# Heavy-chain mutations in an antibody Fv against a DUF3368 domain-containing protein

The Fv covered a surface of helices and loops on a Bacteroidota DUF3368 domain-containing protein, where acidic side chains lay among nonpolar patches. All structures and binding changes described here were predicted computationally, and none was observed experimentally.

Target sequence: MLKIVISDTSTLILFQKIEQLDLLEKLYGKVITTPEIADEYGEKLPDWIGIESVSDKKYQEFIETQVDIGEASAIALAKEYKDVFEP

Starting Fv: VH: QVQLVQSGPEVKKPGASVKVSCKASGYTLSRLNISWVRQAPGQGLEWLGWINSALGKTNYAQKFQGRVTMTTDTSTSTASMELRSLRSDDTAVYYCARRRYYYDVDNRDKYGYYLDPWGQGTLVTVSS VL: DIQMTQSPVSLSASVGDRVTITCRASQSISNKLNWYQQKPGRAPKLLIYYASTLHTGGPSRFSGRGSETEFSLTISSLQPEDFATYYCQQTYSDRYTFGQGTKLEIK

Predicted complex (target, then binder):
Amino acid sequence: MLKIVISDTSTLILFQKIEQLDLLEKLYGKVITTPEIADEYGEKLPDWIGIESVSDKKYQEFIETQVDIGEASAIALAKEYKDVFEP
Amino acid sequence: QVQLVQSGPEVKKPGASVKVSCKASGYTLSRLNISWVRQAPGQGLEWLGWINSALGKTNYAQKFQGRVTMTTDTSTSTASMELRSLRSDDTAVYYCARRRYYYDVDNRDKYGYYLDPWGQGTLVTVSS
Amino acid sequence: DIQMTQSPVSLSASVGDRVTITCRASQSISNKLNWYQQKPGRAPKLLIYYASTLHTGGPSRFSGRGSETEFSLTISSLQPEDFATYYCQQTYSDRYTFGQGTKLEIK
């Protein structure tokens, strides 16, 4: 199953502003993000957007030295899915 | 790490307008989500509204509809609240506070909003 | 708008006492209730959110409970620094409202 991790709050904001947020579901199927990005967005997201926490907090904290908290959480979450789905 | 620093005290006459500013400092939030609350002398807290600059949304308390405007300037990390047609009963300390959205991944019903941190407050005095 | 009513409006207590402050909503607000502490001349400070979740760094002597329309804040053993005014706040609706406050004073 292909999963798309929203790595940038700007993507969520853009689609919300043009009232096409459901297009993300149609284009990508399974959409997930992090609590940190949901807080940056600042409002409740549609129920079909999954919200999942990063398990490897140390890796997230390392990435935070280079990018903002929202982006770091998304990068760290995306890596965890690669580790699970790689043969 | 986010700190909110507000503009200094204001003295205004009835009928005038006031603009209170609130600058976010510390480590960067690219998006401002700010609620405004006031407190008249010896009185409780009264919510005025919030602004979510990321979504371009505002929501004002019914009492202040038509008299209040909330804006943000992301280039300066500053939120502003303007209150027009001032009356003496608008004398109060005006606070900005960061509006946070929380969501518990282990409990889907546990989500909502709270205000943390708060600015130091700005006294606005309206007198003849 | 949802009216939040606190009781008592004020109370006097001694260091070491157990104190309970109540907050009632005019309609169900689920668990979308926050508690704030305010000392004279200072901004309010978040204590509890989602009715019962203690904010990070808050003293463990503070606890919240309740749901729907009836909520309480309990301080298990009052300390000198706890004498303040306490406010509940609902965020269930789009238009937030505060209770009128409960002033906790030294007896």
């Amino acid at each position: 199953m292909l999963k798309i991790v929203i790595s940038d709050t700007s993507t969520l904001i853009l689609f919300q502003k043009i009232e096409q947020l459901d297009l993300l579901e149609k284009l990508y199927g399974k959409v997930i993000t992090t609590p940190e990005i949901a807080d940056e967005y600042g409002e409740k997201l549609p129920d079909w957007i999954g919200i999942e926490s990063v398990s490897d907090k140390k890796y997230q904290e390392f990435i935070e030295t280079q990018v903002d908290i929202g982006e770091a959480s998304a990068i760290a979450l995306a890596k965890e899915y690669k580790d699970v789905f790689e043969p | 790490q986010v700190q909110l620093v507000q503009s200094g005290p204001e003295v205004k006459k009835p009928g005038a307008s006031v603009k209170v500013s609130c600058k976010a400092s510390g480590y960067t939030l690219s998006r401002l989500n700010i609620s405004w609350v006031r407190q008249a002398p010896g009185q409780g807290l009264e919510w005025l509204g919030w602004i979510n600059s990321a979504l371009g949304k505002t929501n004002y308390a019914q009492k202040f509809q038509g008299r209040v405007t909330m804006t943000t300037d992301t280039s300066t990390s500053t939120a502003s609240m303007e209150l027009r047609s001032l009356r003496s009963d608008d004398t109060a300390v005006y606070y900005c506070a960061r509006r946070r959205y929380y969501y518990d991944v282990d409990n889907r019903d546990k989500y909502g909003y709270y205000l943390d941190p708060w600015g130091q407050g700005t006294l606005v005095t309206v007198s003849s | 708008d949802i009216q939040m009513t606190q009781s008592p409006v004020s109370l006097s207590a001694s260091v070491g006492d157990r104190v309970t402050i109540t907050c009632r909503a005019s309609q169900s607000i689920s668990n979308k209730l926050n508690w704030y502490q305010q000392k004279p001349g200072r901004a309010p400070k978040l204590l509890i959110y989602y009715a019962s979740t203690l904010h990070t760094g808050g003293p463990s002597r503070f606890s919240g409970r309740g749901s729907e329309t009836e909520f309480s804040l309990t301080i298990s053993s009052l300390q000198p620094e706890d004498f303040a005014t306490y406010y509940c706040q609902q965020t269930y609706s789009d238009r937030y409202t505060f209770g009128q406050g409960t002033k906790l004073e030294i007896k």

Heavy- and light-chain residues take the prefixes H: and L:, with sequential numbering along each chain, and target residues have no prefix. The starting interface came from the heavy chain: CDR-H1 and CDR-H2 met the helix carrying I13 and the Y41–E43 segment, while CDR-H3 extended over P35–K44 and I51–S53. Each mutant was built from, and compared with, the best design so far, termed the incumbent.

## H:R98G

Variant H:R98G was predicted to be strongly affinity-lowering. The arginine, at the base of CDR-H3, had formed a salt bridge with D39, and the mutant could not be placed reliably on the target. Glycine removed the charge, but may also have loosened the loop.

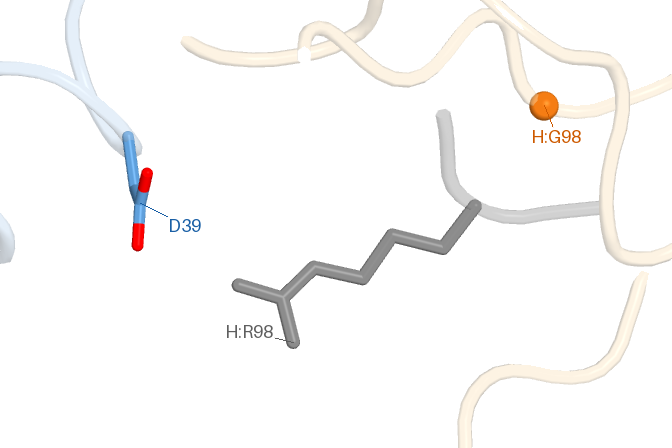
H:R98G near D39, with the old side chain gray, the new one orange and target residues blue. These views use one predicted model apiece and draw its polar contacts as dashes; the discussion ignores those that don't recur across predictions.

## H:R31H and H:W50R

Predicted engagement of the target by H:R31H/H:W50R persisted essentially unchanged. In CDR-H1, H:R31 had packed against T9 and I13 and hydrogen-bonded to S10, whereas histidine met I13 and E40. In CDR-H2, H:W50 had only grazed E43; arginine formed a salt bridge there, as did H:K57. H:Y101 and H:Y113 lost interactions with E43, so gains and losses may have cancelled.

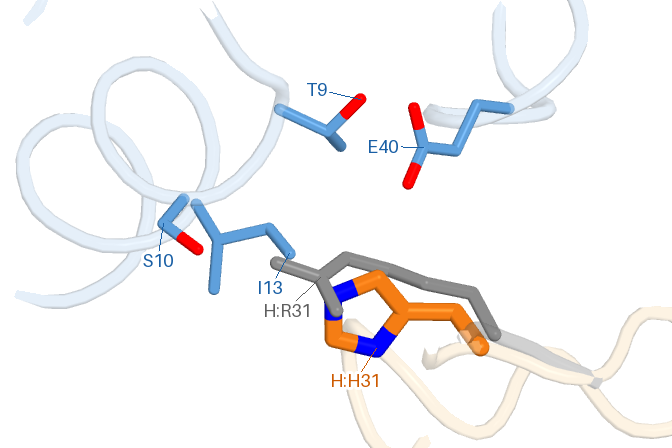
H:R31H with T9, S10, I13 and E40.

## H:L55M

H:L55M was annotated by the model as a probable weaker binder. This CDR-H2 leucine had rested against I13, Q16, Y41 and E43, but methionine reached only Q16 and Y41. A flexible, unbranched side chain perhaps fitted this site less snugly.

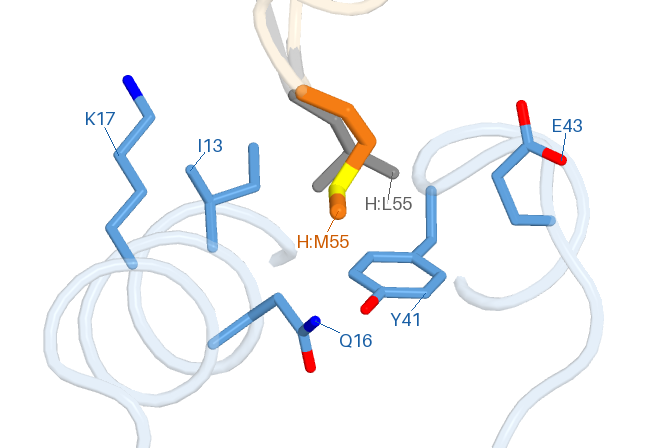
H:L55M with I13, Q16, K17, Y41 and E43.

## H:A54D

For H:A54D, predicted affinity diminished versus the incumbent. Aspartate kept this CDR-H2 position against I13 and added a backbone hydrogen bond to K17, but H:R98 and H:Y101 lost their polar links to D39. A carboxylate was plausibly ill-suited to a nonpolar contact on an otherwise acidic surface.

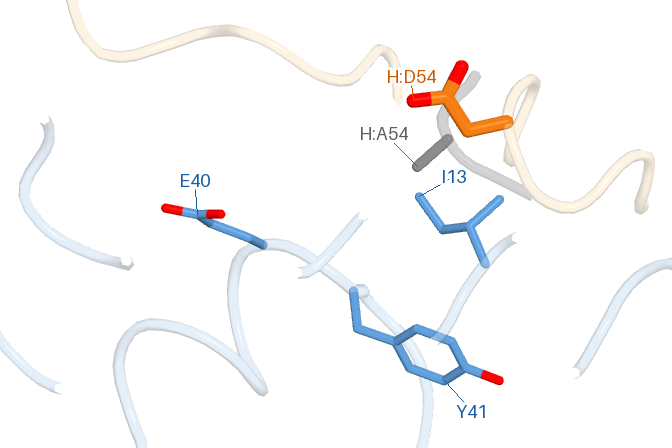
H:A54D with I13, E40 and Y41.

## H:R31K

Set against the incumbent, H:R31K was about equal in modelled binding. Lysine gave up T9 and S10 and merely brushed I13 and E40. H:Y27 gained I69 and H:R108 hydrogen-bonded to K44 and L45, while H:V105 left P35 and I51 and H:Y101 lost its backbone bond to D39. The arginine's contacts thus appeared replaceable.

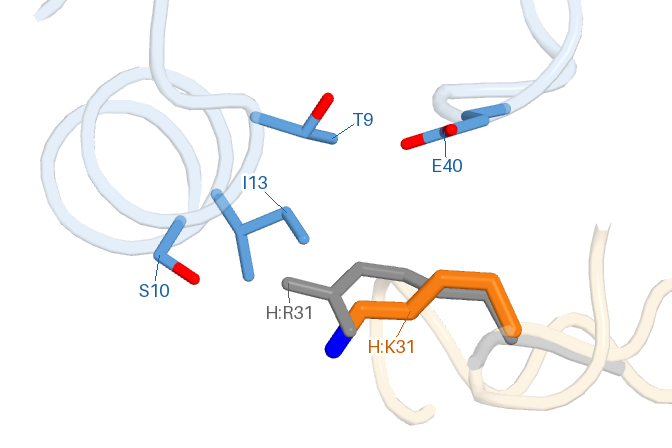
H:R31K with T9, S10, I13 and E40.

## H:L55F

The model output for H:L55F was impaired binding. Phenylalanine retained all of leucine's partners, but H:N52 lost its hydrogen bond to the Y41 backbone. The larger ring may have disturbed the seating of CDR-H2, suggesting that shape mattered here as well as hydrophobicity.

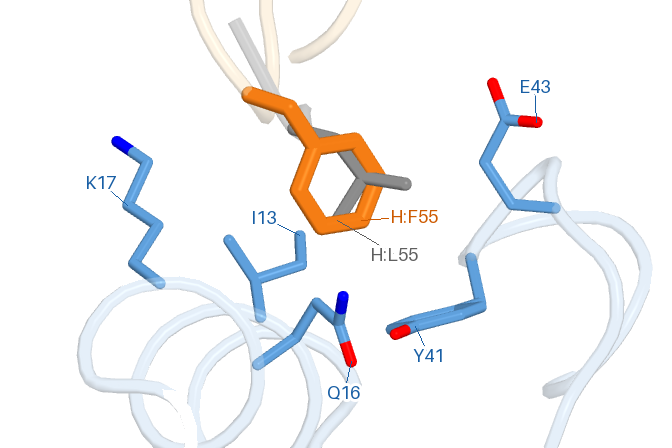
H:L55F with I13, Q16, K17, Y41 and E43.

## H:N33R and H:L55V

Variant H:N33R/H:L55V was predicted to be affinity-lowering. In CDR-H1, H:N33 had hydrogen-bonded to the G42 backbone; a much longer arginine replaced it, while valine shortened the side chain facing Y41. No dependable binding geometry emerged, so contacts could not show which mutation was responsible.

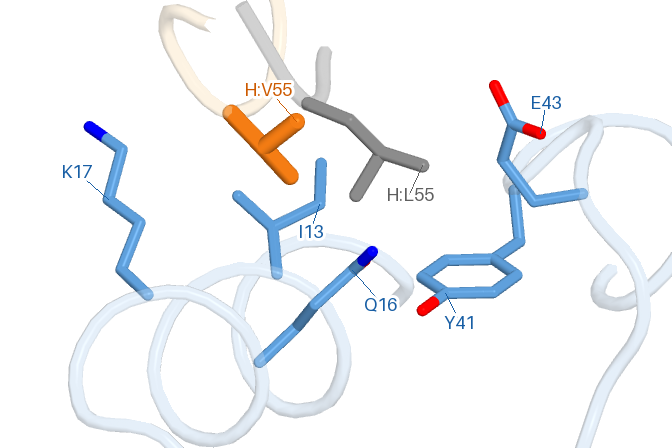
H:L55V with I13, Q16, K17, Y41 and E43.

## H:R31K and H:V105P

Modelled engagement by H:R31K/H:V105P stayed about the same. Lysine packed only against E40, and proline abandoned the valine's CDR-H3 contacts with P35 and I51–S53. Hydrogen bonds from H:N52 to E43 and H:Y101 to D39 also disappeared. New contacts of H:Y27 with I69 and H:S30 with D68 may have compensated.

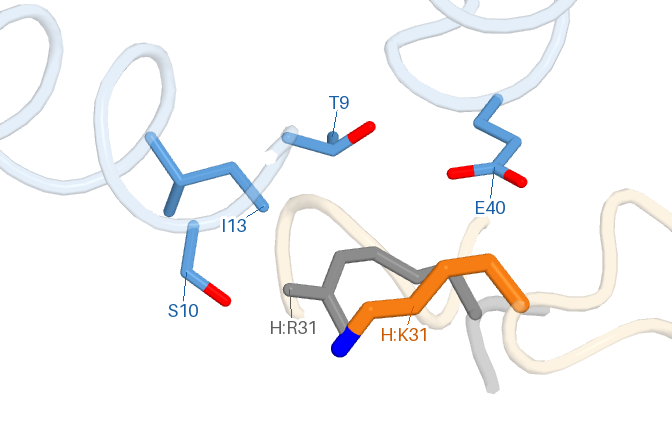
H:R31K with T9, S10, I13 and E40.

## H:Y101M and H:Y103H

The computed annotation for H:Y101M/H:Y103H was a probable loss of affinity. In CDR-H3, H:Y101 had lain across A38, D39 and G42–K44. Methionine kept the backbone bond to D39 but packed only against A38 and E43. H:H103 retained I51 and added P35, while H:V105 lost P35, E52 and S53. H:R108 gained hydrogen bonds but approached the like-charged K44. Reduced packing may have contributed, although neither mutation was tested alone.

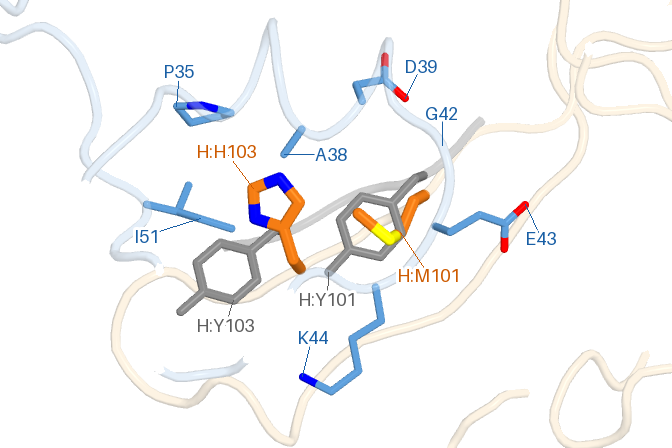
H:Y101M and H:Y103H with P35, A38, D39, G42, E43, K44 and I51.

## H:N52T

With H:N52T, expected affinity fell below the incumbent's. This CDR-H2 asparagine had hydrogen-bonded to E43 and the Y41 backbone, whereas threonine, probably too short, made no persistent contact. H:R99 and H:Y113 also lost polar links to E43, and a new H:K57–E43 salt bridge apparently did not make up the difference.

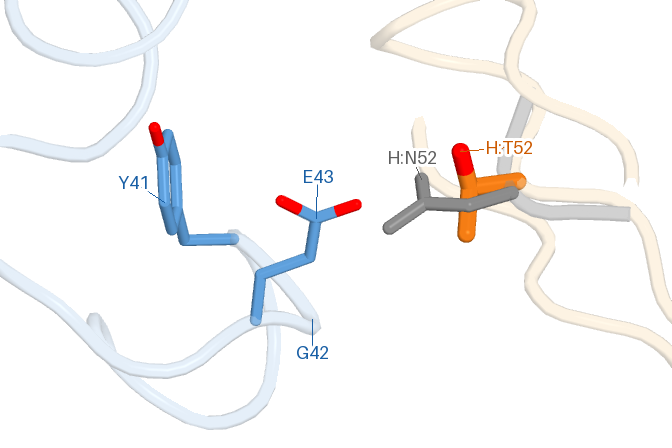
H:N52T with Y41, G42 and E43.

## H:Y101H and H:Y113S

Compared with the incumbent, H:Y101H/H:Y113S was predicted to bind about equally well. Histidine preserved the backbone bond to D39, with packing reduced to G42 and E43. Serine forfeited the CDR-H3 tyrosine's contacts with E43 and K44, and H:N52 and H:R99 also released E43. H:K57 paired with E43 and H:Y103 reached A38, possibly offsetting these losses.

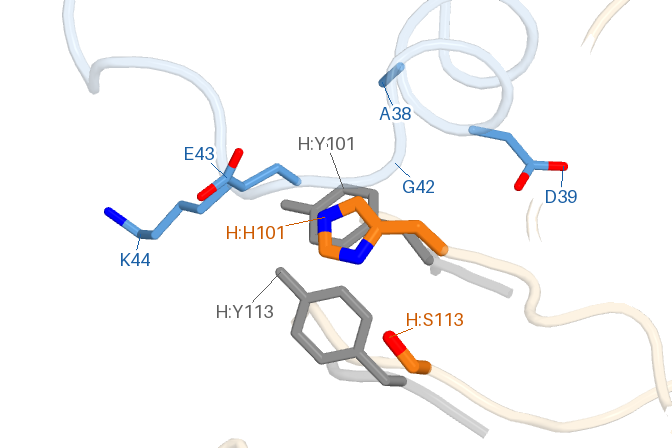
H:Y101H and H:Y113S with A38, D39, G42, E43 and K44.

## H:R31Y

The model indicated improved binding for H:R31Y, which became the incumbent. Tyrosine gave up the S10 hydrogen bond but packed against T9, I13 and E40 together, which neither histidine nor lysine had done. Its broad ring probably covered this patch better. H:Y27 gained I69 and H:S30 hydrogen-bonded to D68. The H:R98–D39 salt bridge was lost, suggesting that H:R98G had removed more than an ion pair.

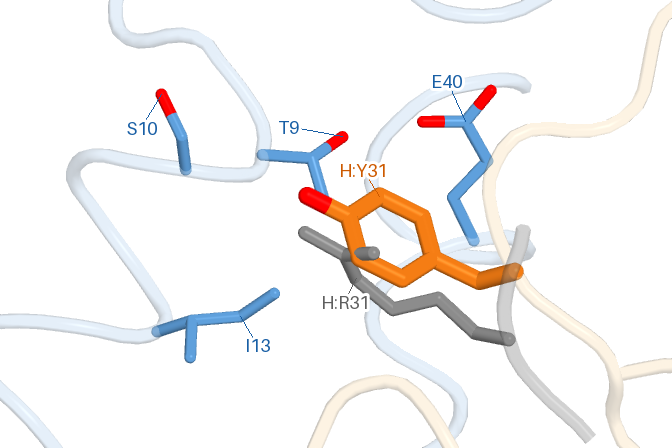
H:R31Y with T9, S10, I13 and E40.

## H:Y27M and H:L29I

Variant H:Y27M/H:L29I, built on H:R31Y, was predicted to be affinity-lowering. Methionine lost the tyrosine's contact with I69, and H:V105 left P35. Neither leucine nor isoleucine at H:29 touched the target consistently. Lost aromatic packing or a reshaped CDR-H1 could each explain the result.

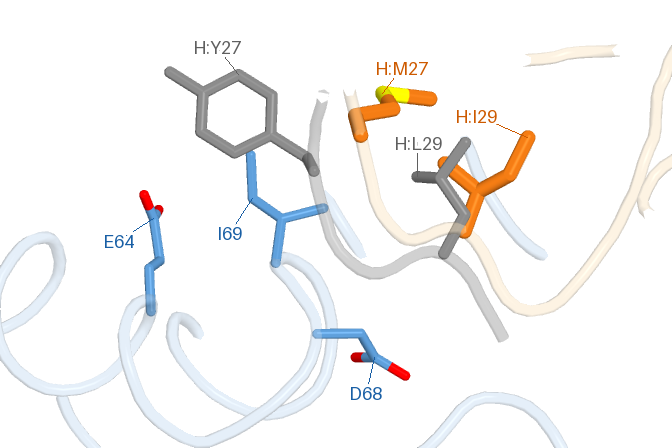
H:Y27M and H:L29I with E64, D68 and I69.

## H:L29Y and H:Y101K

Predicted engagement by H:L29Y/H:Y101K waned. H:Y29 reached the target, hydrogen-bonding to D39 and the E36 backbone and packing against D39, E40 and I69. H:K101 kept the backbone bond to D39 but packed only against G42 and E43. The H:R98–D39 bridge returned, while H:Y27 lost I69 and H:V105 lost P35 and I51. The added polar contacts seemingly did not repay the lost packing, and the incumbent remained H:R31Y.

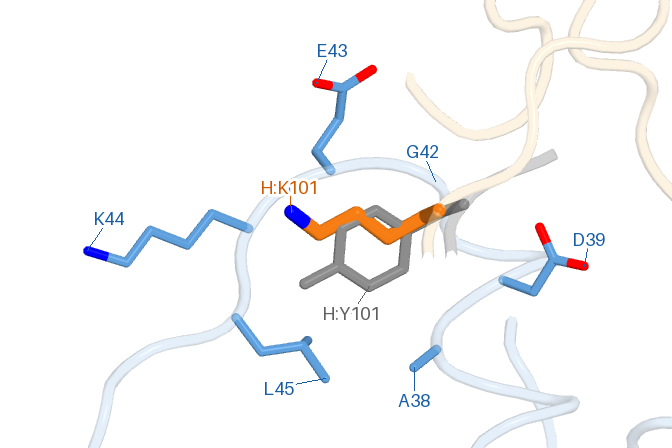
H:Y101K with A38, D39, G42, E43, K44 and L45.

## H:Y101F and H:Y103V

H:Y101F/H:Y103V was annotated by the model as a probable stronger binder and became the incumbent. Phenylalanine preserved all the contacts of H:Y101, suggesting that the hydroxyl was dispensable, and the smaller valine still packed against I51. H:K57 replaced H:R99 as the salt-bridge partner of E43. H:R108 hydrogen-bonded to the P46 backbone while nearing K44, and H:V105 lost E52 and S53. These exchanges did not clearly explain the gain, which could not be assigned to either mutation.

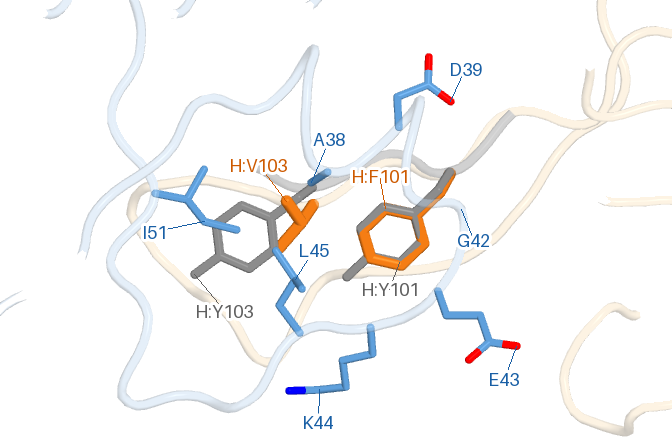
H:Y101F and H:Y103V with A38, D39, G42, E43, K44, L45 and I51.

## Final design and preferences of the target

The best design carried H:R31Y, H:Y101F and H:Y103V. It was predicted to bind far better than the starting Fv, with moderate confidence in the modelled interface.

Final Fv: VH: QVQLVQSGPEVKKPGASVKVSCKASGYTLSYLNISWVRQAPGQGLEWLGWINSALGKTNYAQKFQGRVTMTTDTSTSTASMELRSLRSDDTAVYYCARRRFYVDVDNRDKYGYYLDPWGQGTLVTVSS VL: DIQMTQSPVSLSASVGDRVTITCRASQSISNKLNWYQQKPGRAPKLLIYYASTLHTGGPSRFSGRGSETEFSLTISSLQPEDFATYYCQQTYSDRYTFGQGTKLEIK

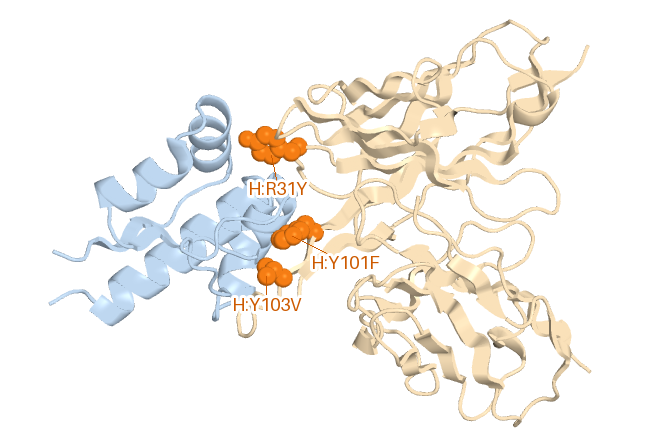
The final complex, with the target pale blue, the binder pale orange and side chains differing from the start as orange spheres.

The predictions favored broad aromatic packing: tyrosine at H:31 over T9, I13 and E40, and phenylalanine at H:101 across A38, D39 and G42–K44, with its backbone bonded to D39. With less certainty, they favored tyrosine at H:27 against I69 and accommodated valines at H:103 and H:105 against I51. In CDR-H2, they preferred asparagine at H:52 for the Y41 backbone, alanine at H:54 beside I13 and leucine at H:55 against Y41 and E43.

The acidic D39 and E43 took basic partners, H:R100 and H:K57 in the final model, although extra salt bridges did not reliably improve predicted binding. The predictions argued against glycine at H:98, aspartate at H:54, threonine at H:52 and the tested replacements for H:L55. Methionine and lysine at H:101 were also suspect, though seen only in double mutants.